The target is a DUF2283 domain-containing protein from Desulfurococcaceae.

Target sequence: MEKKYFIENLGNVWIEYDRQNDILYLHFTTEIGDADEEVLSEDGDVVFRLKEGRLISVMVLNFSEKIGGTII

Starting minibinder sequence: MVERIVDAVRRNMSGYNITRIDTDDPENGVILIVEISPDVTVTIYISEKGQVSMEITVNDPEGTNKLPRDDAYGVLRAHRVLIAAQ

Modelled complex:
Amino acid sequence: MEKKYFIENLGNVWIEYDRQNDILYLHFTTEIGDADEEVLSEDGDVVFRLKEGRLISVMVLNFSEKIGGTII
Amino acid sequence: MVERIVDAVRRNMSGYNITRIDTDDPENGVILIVEISPDVTVTIYISEKGQVSMEITVNDPEGTNKLPRDDAYGVLRAHRVLIAAQ
Repeated sequence: MEKKYFIENLGNVWIEYDRQNDILYLHFTTEIGDADEEVLSEDGDVVFRLKEGRLISVMVLNFSEKIGGTII
Repeated sequence: MVERIVDAVRRNMSGYNITRIDTDDPENGVILIVEISPDVTVTIYISEKGQVSMEITVNDPEGTNKLPRDDAYGVLRAHRVLIAAQ
């Protein structure tokens, strides 16, 4: 089944880094509410949080380990 | 303004197939279609003023809500490239 996620206006992105837990957050809305669906990478380190087909945030766990790559 | 964003995508995502579509719509003047994998596509909408929106299409017939690592990281890279290009 095809799933589509839509992000309006990337100019409203807030980036947050939780140094204690090593988690990078990308927030795509000003209204950070409950996700109704999550799509995970197989390693569990990238979480795309969705509400009503819209991407509301992305979490990147173990972020410092990924800095040396081309992902972020 | 549009061409700077297109150039950033081409430069930073050169390992993927990228298709450019020019339209008459000022809100979605240029569309970039980036094939992350056979199952994952990122469609980038760039207005004439340089505003960017993005649609991620995932073929997930089993409803697992899981992406292969390389697919998920490719989508994440598209986010970072577009945010940095603003």

Every structure and every effect on binding described here comes from computation, not experiment.

Step 1. Introducing isoleucine in place of Asp60, in the binder's fourth strand, greatly decreases predicted affinity. The aspartate pairs its backbone with target Met1 and forms a salt bridge with target Lys3. Isoleucine cannot make that bridge, but the mutant yields no reliable model of the complex, so the cause remains open. The starting design stays as the incumbent, the best design so far.

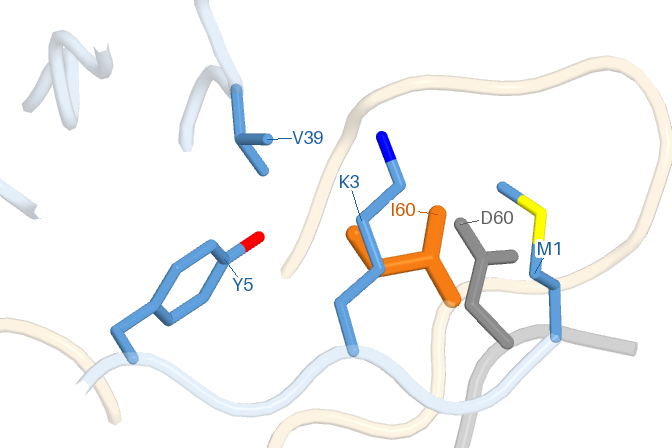
Isoleucine in place of binder Asp60 near target Met1, Lys3 and Val39, with the old side chain gray, the new one orange and target residues blue. Only one of the repeated predictions is pictured each time, with dashes for its possible hydrogen bonds; some don't hold up in repeat predictions, and the text doesn't count them.

Step 2. If the binder's second helix receives arginine in place of Val75 and leucine in place of His79, it is predicted to bind far worse. Val75 rests on target Phe48, and His79 on target Ile7, Phe28 and Leu55. A charge in this nonpolar patch is a plausible cause, although the mutations come together and the mutant cannot be placed with confidence. Neither is kept.

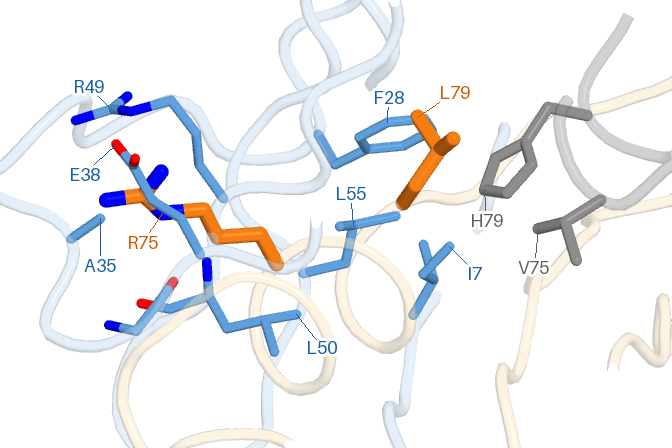
Arginine in place of binder Val75 and leucine in place of His79, overlaid on the earlier pose near target Ile7, Phe28 and Leu55.

Step 3. With tyrosine in place of Ser53 and arginine in place of Pro68, the binder's modelled association seems to deteriorate sharply. Ser53, in the fourth strand, lies against target Glu8, while Pro68, in the loop before the second helix, only grazes target Glu42. No dependable complex emerges, and these modest contacts do not explain why. Both mutations are dropped.

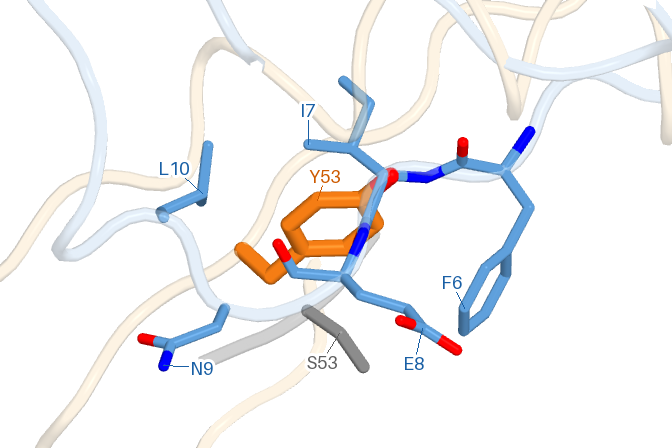
Tyrosine in place of binder Ser53, overlaid on the earlier pose near target Phe6, Glu8 and Leu10.

Step 4. Introducing valine in place of Asn65 into the binder's loop greatly lowers computed affinity. The asparagine hydrogen-bonds to target Lys3 and Glu37, touches target Val39 and pairs its backbone with target Leu40. Valine has no polar side-chain group, which may leave the loop poorly anchored, though the mutant's placement is uncertain. Asn65 stays.

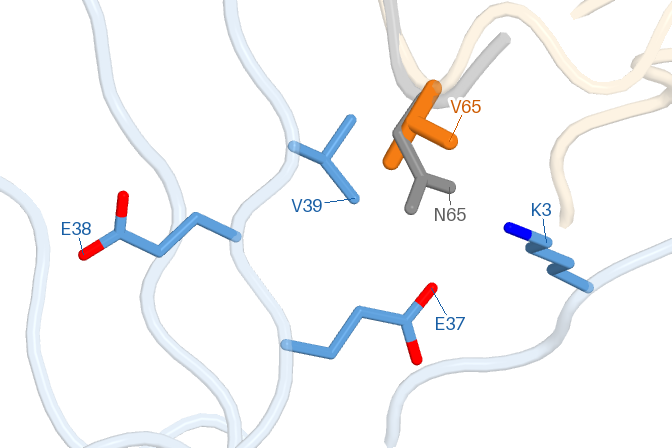
Valine in place of binder Asn65, with target Lys3, Glu37 and Val39.

Step 5. If the binder takes glutamate in place of Ile56 and arginine in place of Leu76, it is expected to bind far worse. Ile56, on the strand, meets target Tyr5, and Leu76, on the helix, meets target Val60 and Ile72. No trustworthy bound structure results. Burying charge at either hydrophobic site is probably costly, but the two effects cannot be separated. The incumbent stands.

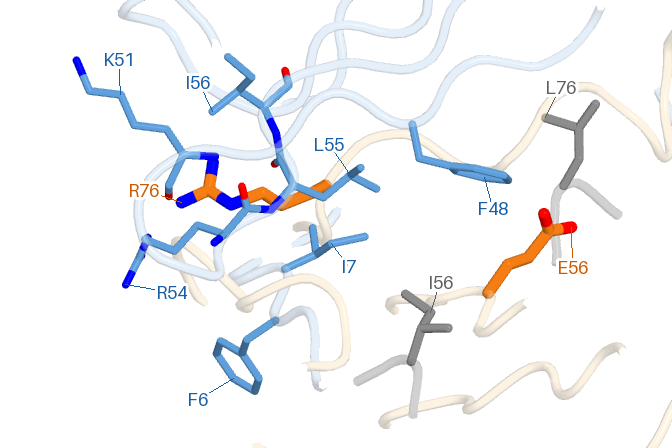
Glutamate in place of binder Ile56 and arginine in place of Leu76, overlaid on the earlier pose near target Phe6, Ile7 and Phe48.

Step 6. With histidine in place of Pro68 in the binder's loop, predicted association seems to deteriorate severely, leaving no well-defined complex. The proline's faint contact with target Glu42 hardly accounts for this. Its ring may instead hold the backbone in shape at the entrance to the helix, an inference that also fits step 3. Proline is retained.

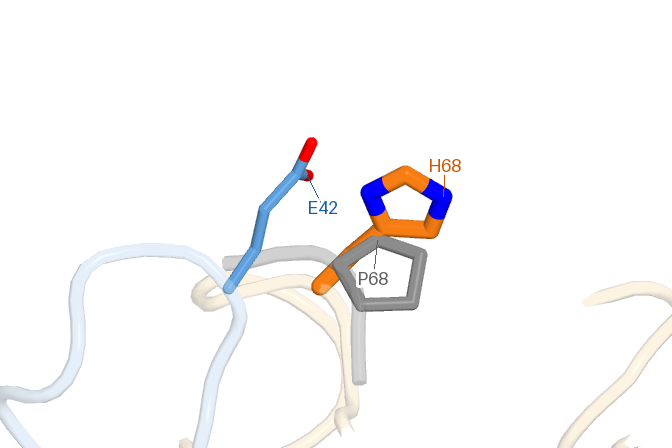
Histidine in place of binder Pro68, beside target Glu42.

Step 7. Introducing tryptophan in place of Asn65 into the binder decreases its predicted affinity. The backbone bond to target Leu40 survives and the indole leans on target Lys3, but the hydrogen bonds to target Lys3 and Glu37 disappear. Packing appears to be an incomplete substitute for the small amide's polar contacts, and the mutation is discarded.

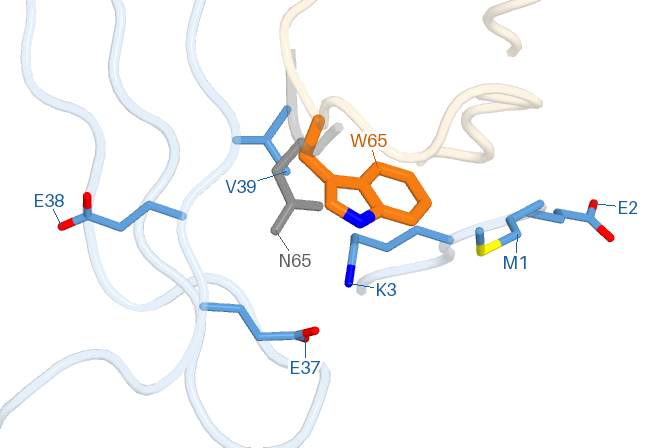
Tryptophan in place of binder Asn65, with target Lys3, Glu37 and Val39.

Step 8. If valine is put in place of Tyr73 in the second helix, the binder is predicted to bind far worse. The tyrosine hydrogen-bonds to target Asp43 and lies against target Val46, Lys66 and Ile71. Valine lacks the hydroxyl and is probably too short to span this surface, though there is no reliable mutant complex to inspect. Tyr73 remains.

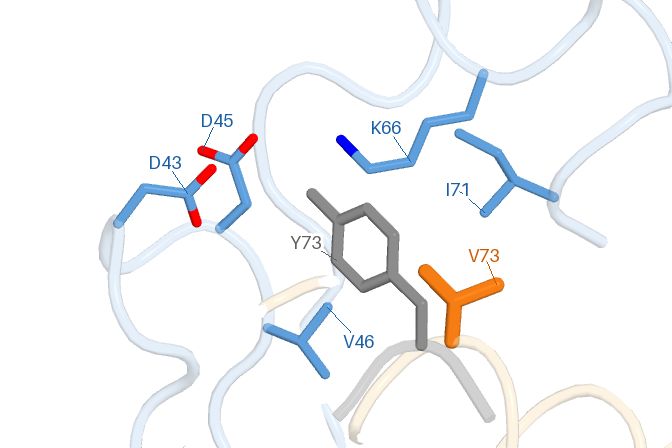
Valine in place of binder Tyr73, with target Asp43, Val46, Lys66 and Ile71.

Step 9. With isoleucine in place of His79 in the binder's second helix, modelled association seems to improve. Isoleucine keeps the contacts with target Ile7 and Phe28 while giving up target Leu55, and elsewhere binder Glu55 gains a salt bridge to target Lys4. A branched hydrocarbon of this shape may suit the nonpolar patch better than a polar imidazole. This mutant becomes the incumbent.

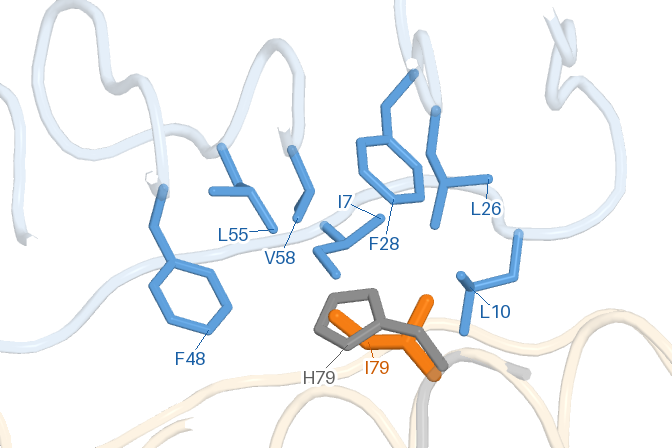
Isoleucine in place of binder His79, with target Ile7, Phe28 and Leu55.

Step 10. Introducing isoleucine in place of Tyr73 into the binder lowers computed affinity. Where tyrosine packs broadly and bonds to target Asp43, isoleucine only brushes target Val46 and Lys66. Together with the valine result, this suggests that hydrophobicity is insufficient here without reach or a hydroxyl. The incumbent is unchanged.

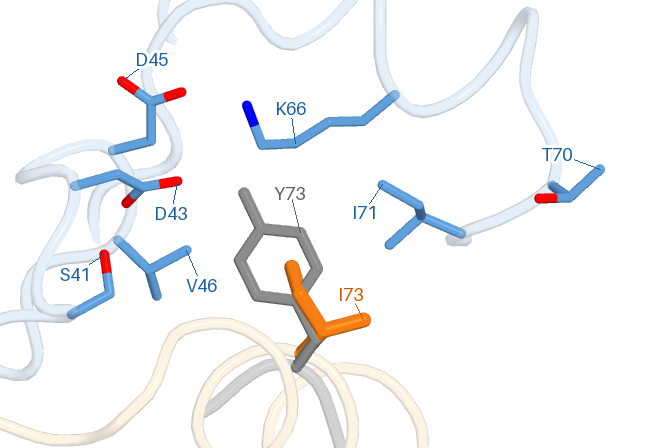
Isoleucine in place of binder Tyr73, with target Asp43, Val46 and Lys66.

Step 11. If the fourth strand carries valine in place of Thr57, the binder is expected to bind about equally well. The similarly shaped valine still touches target Glu2 and Lys4 but cannot hydrogen-bond to the lysine, and a few neighbouring packing contacts lapse. The threonine hydroxyl thus appears dispensable. Lacking a clear gain, the mutation is not adopted.

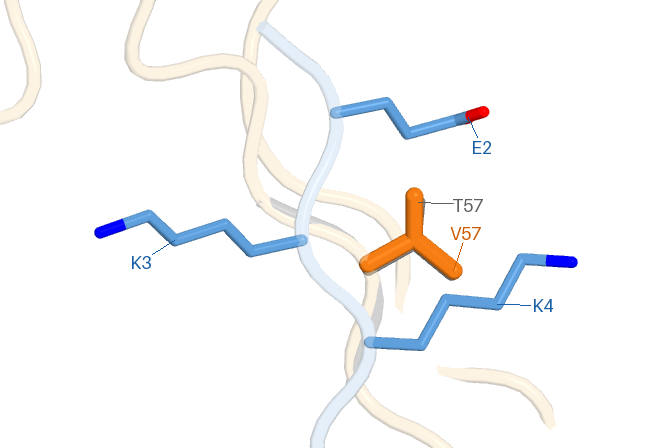
Valine in place of binder Thr57, with target Glu2, Lys3 and Lys4.

Step 12. With leucine in place of Ile79 and tryptophan in place of Ile83, both in the binder's second helix, predicted association seems to deteriorate. Leucine keeps target Phe28 but loses target Ile7, while tryptophan adds target Ile15 to the existing Val13 contact. Losses elsewhere include binder Glu55's salt bridge and binder Tyr73's contact with target Ile71. Either new shape could unsettle the helix's fit, and neither is kept.

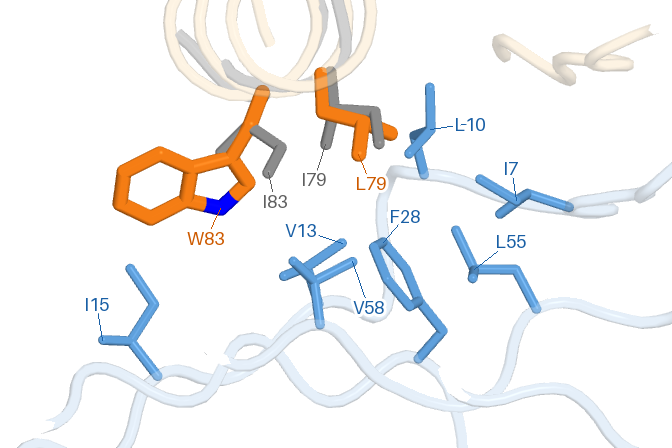
Leucine in place of binder Ile79 and tryptophan in place of Ile83, with target Ile7, Val13, Ile15 and Phe28.

Step 13. Introducing isoleucine in place of both Thr57 and Asp60 into the binder's fourth strand increases predicted affinity. Ile57 lies along target Glu2 and Lys4 without threonine's hydrogen bond. Ile60 keeps the backbone bond to target Met1 and exchanges the salt bridge with target Lys3 for packing against target Val39. Binder Asn65 gains a bond to the backbone of target Glu38, although binder Glu55 loses its salt bridge and binder Ile56 its packing against target Tyr5.

Both mutations enter the incumbent. Ile60 fares badly alone in step 1, so its effect apparently depends on its surroundings, which now include Ile57 and Ile79. Neither new mutation can be credited separately.

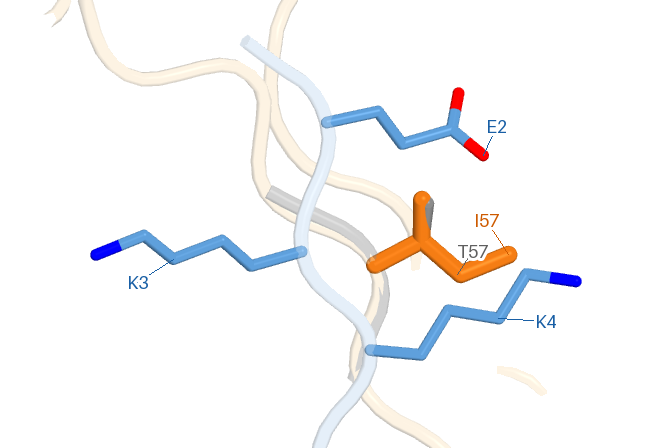
Isoleucine in place of binder Thr57, with target Glu2, Lys3 and Lys4.

Step 14. If arginine is put in place of Tyr73, the binder is predicted to bind worse. Arginine could in principle pair with target Asp43, but it scarcely contacts that residue, and binder Arg69 loses its own salt bridge there. Tyrosine's broad packing also goes, again suggesting that the ring suits this surface. The incumbent keeps Tyr73.

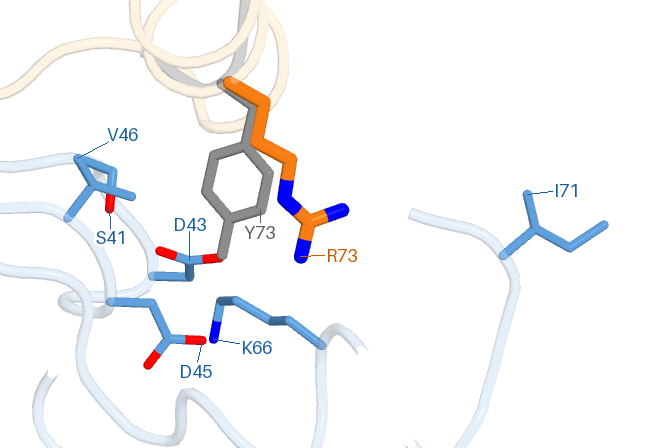
Arginine in place of binder Tyr73, with target Ser41, Asp43, Val46 and Ile71.

Step 15. With phenylalanine in place of Ile56 in the binder's fourth strand, computed association seems to improve. The backbone bond to target Tyr5 persists, and the new ring packs against both Tyr5 and Phe48 of the target. Binder Glu55 regains its salt bridge and binder Gln86 reaches target Gly11, while binder Ala72 loses touch with target Phe48. The larger side chain probably fills the space between the target's rings more fully. Phe56 joins the incumbent.

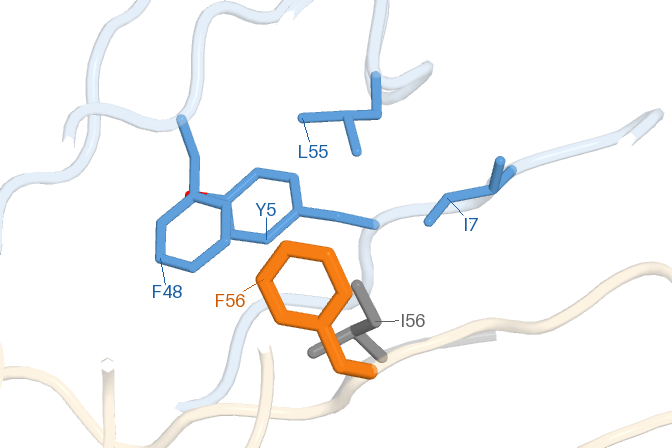
Phenylalanine in place of binder Ile56, with target Tyr5, Ile7 and Phe48.

Step 16. Introducing proline in place of Arg77 into the binder's second helix greatly decreases predicted affinity. The arginine only skims target Thr70, Ile71 and Ile72, and proline makes no lasting contact. The likelier cause is helix distortion, since proline lacks a backbone amide hydrogen. Consistent with this, binder Leu76 loses target Val60 and meets target Phe48 instead. The mutation is rejected.

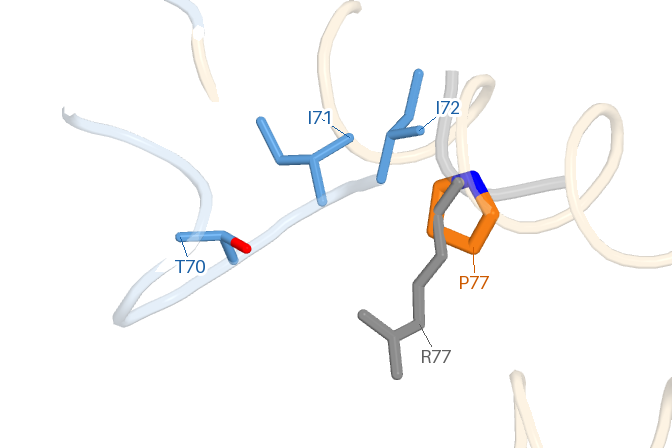
Proline in place of binder Arg77, with target Thr70, Ile71 and Ile72.

Step 17. If the binder has alanine in place of Val58, it is expected to bind about as well as the incumbent. This strand position keeps its backbone bond to target Lys3 but no longer reaches target Tyr5, and binder Ile79 loses contact with target Ile7. The backbone appears to matter more than the side chain here. Valine is retained.

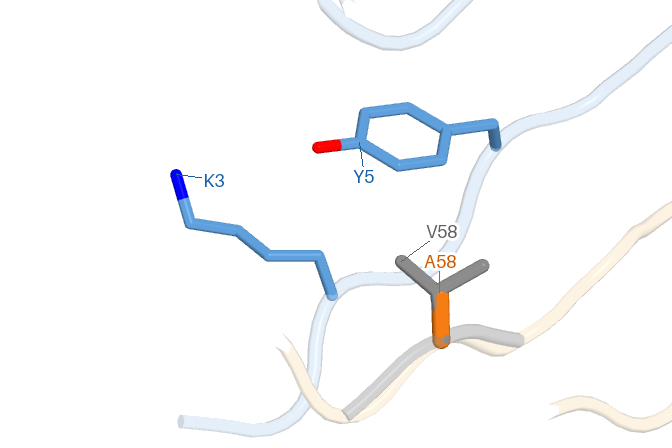
Alanine in place of binder Val58, with target Lys3 and Tyr5.

Step 18. With arginine in place of Asn65 in the loop and leucine in place of Ile83 in the helix, the binder's modelled association seems to deteriorate. Arginine preserves the backbone pairing with target Leu40 but loses the bond to target Glu38. Leucine touches target Leu10 as well as Val13. Earlier replacements of Asn65 make its loss the likelier cause, though leucine may contribute. Both are dropped.

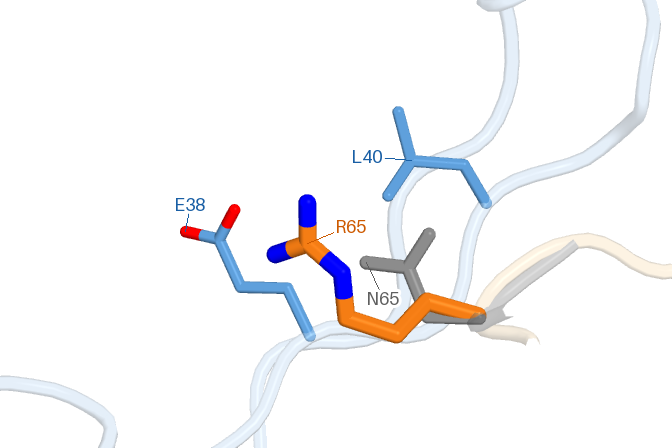
Arginine in place of binder Asn65, with target Glu38 and Leu40.

Step 19. Introducing glycine in place of Met54 in the strand and tryptophan in place of Leu82 in the helix lowers the binder's computed affinity. Glycine keeps the backbone bond to target Ile7 but forfeits methionine's packing against target Ile7 and Leu10. Tryptophan, like leucine, touches target Leu10. Lost packing and a more flexible strand could explain the decline, as could the added bulk. The incumbent stands.

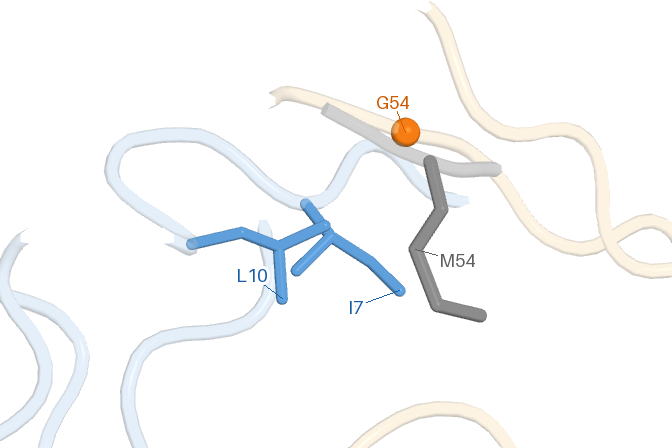
Glycine in place of binder Met54, with target Ile7 and Leu10.

The best design is the incumbent from step 15, which is predicted to bind far better than the starting design and has a confidently modelled interface. It carries phenylalanine in place of Ile56 and isoleucine in place of Thr57, Asp60 and His79.

Final sequence: MVERIVDAVRRNMSGYNITRIDTDDPENGVILIVEISPDVTVTIYISEKGQVSMEFIVNIPEGTNKLPRDDAYGVLRAIRVLIAAQ

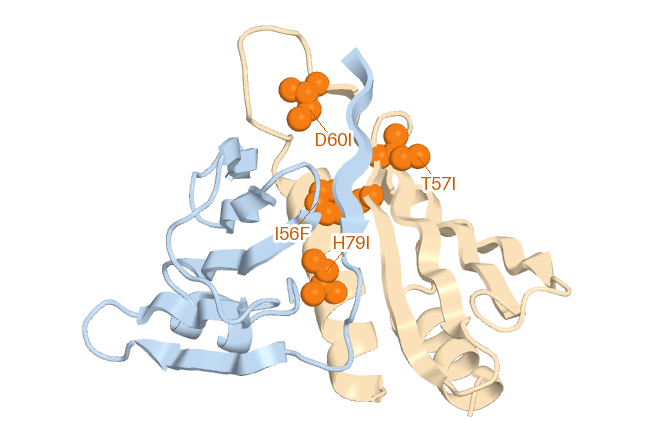
The whole final complex, with the target pale blue, the binder pale orange and the side chains that differ from the start as orange spheres.

The predictions favor a binder that pairs a strand, here positions 52 to 60, with the target's backbone between Met1 and Leu10, and covers the adjoining hydrophobic surface with a helix. On the strand, they favor an aromatic ring at binder position 56 against target Tyr5 and Phe48, and probably a substantial nonpolar side chain at 54. Positions 57 and 58 are more tolerant, and isoleucines at 57 and 60 help as a pair in a binder that already carries Ile79.

On the binder's helix, the preferred residues are isoleucine at 79, facing target Ile7 and Phe28, and tyrosine at 73, combining broad packing with a hydrogen bond to target Asp43. The connecting loop, whose backbone bonds to target Leu40 and Glu42, does best with the small amide of Asn65 and the rigid ring of Pro68.

The predictions weigh against proline within the helix and against aliphatic residues or arginine at binder position 73. Less certainly, because the evidence comes from paired mutations, they also discourage charges at the hydrophobic positions 56, 75 and 76, and tryptophan at 82 or 83.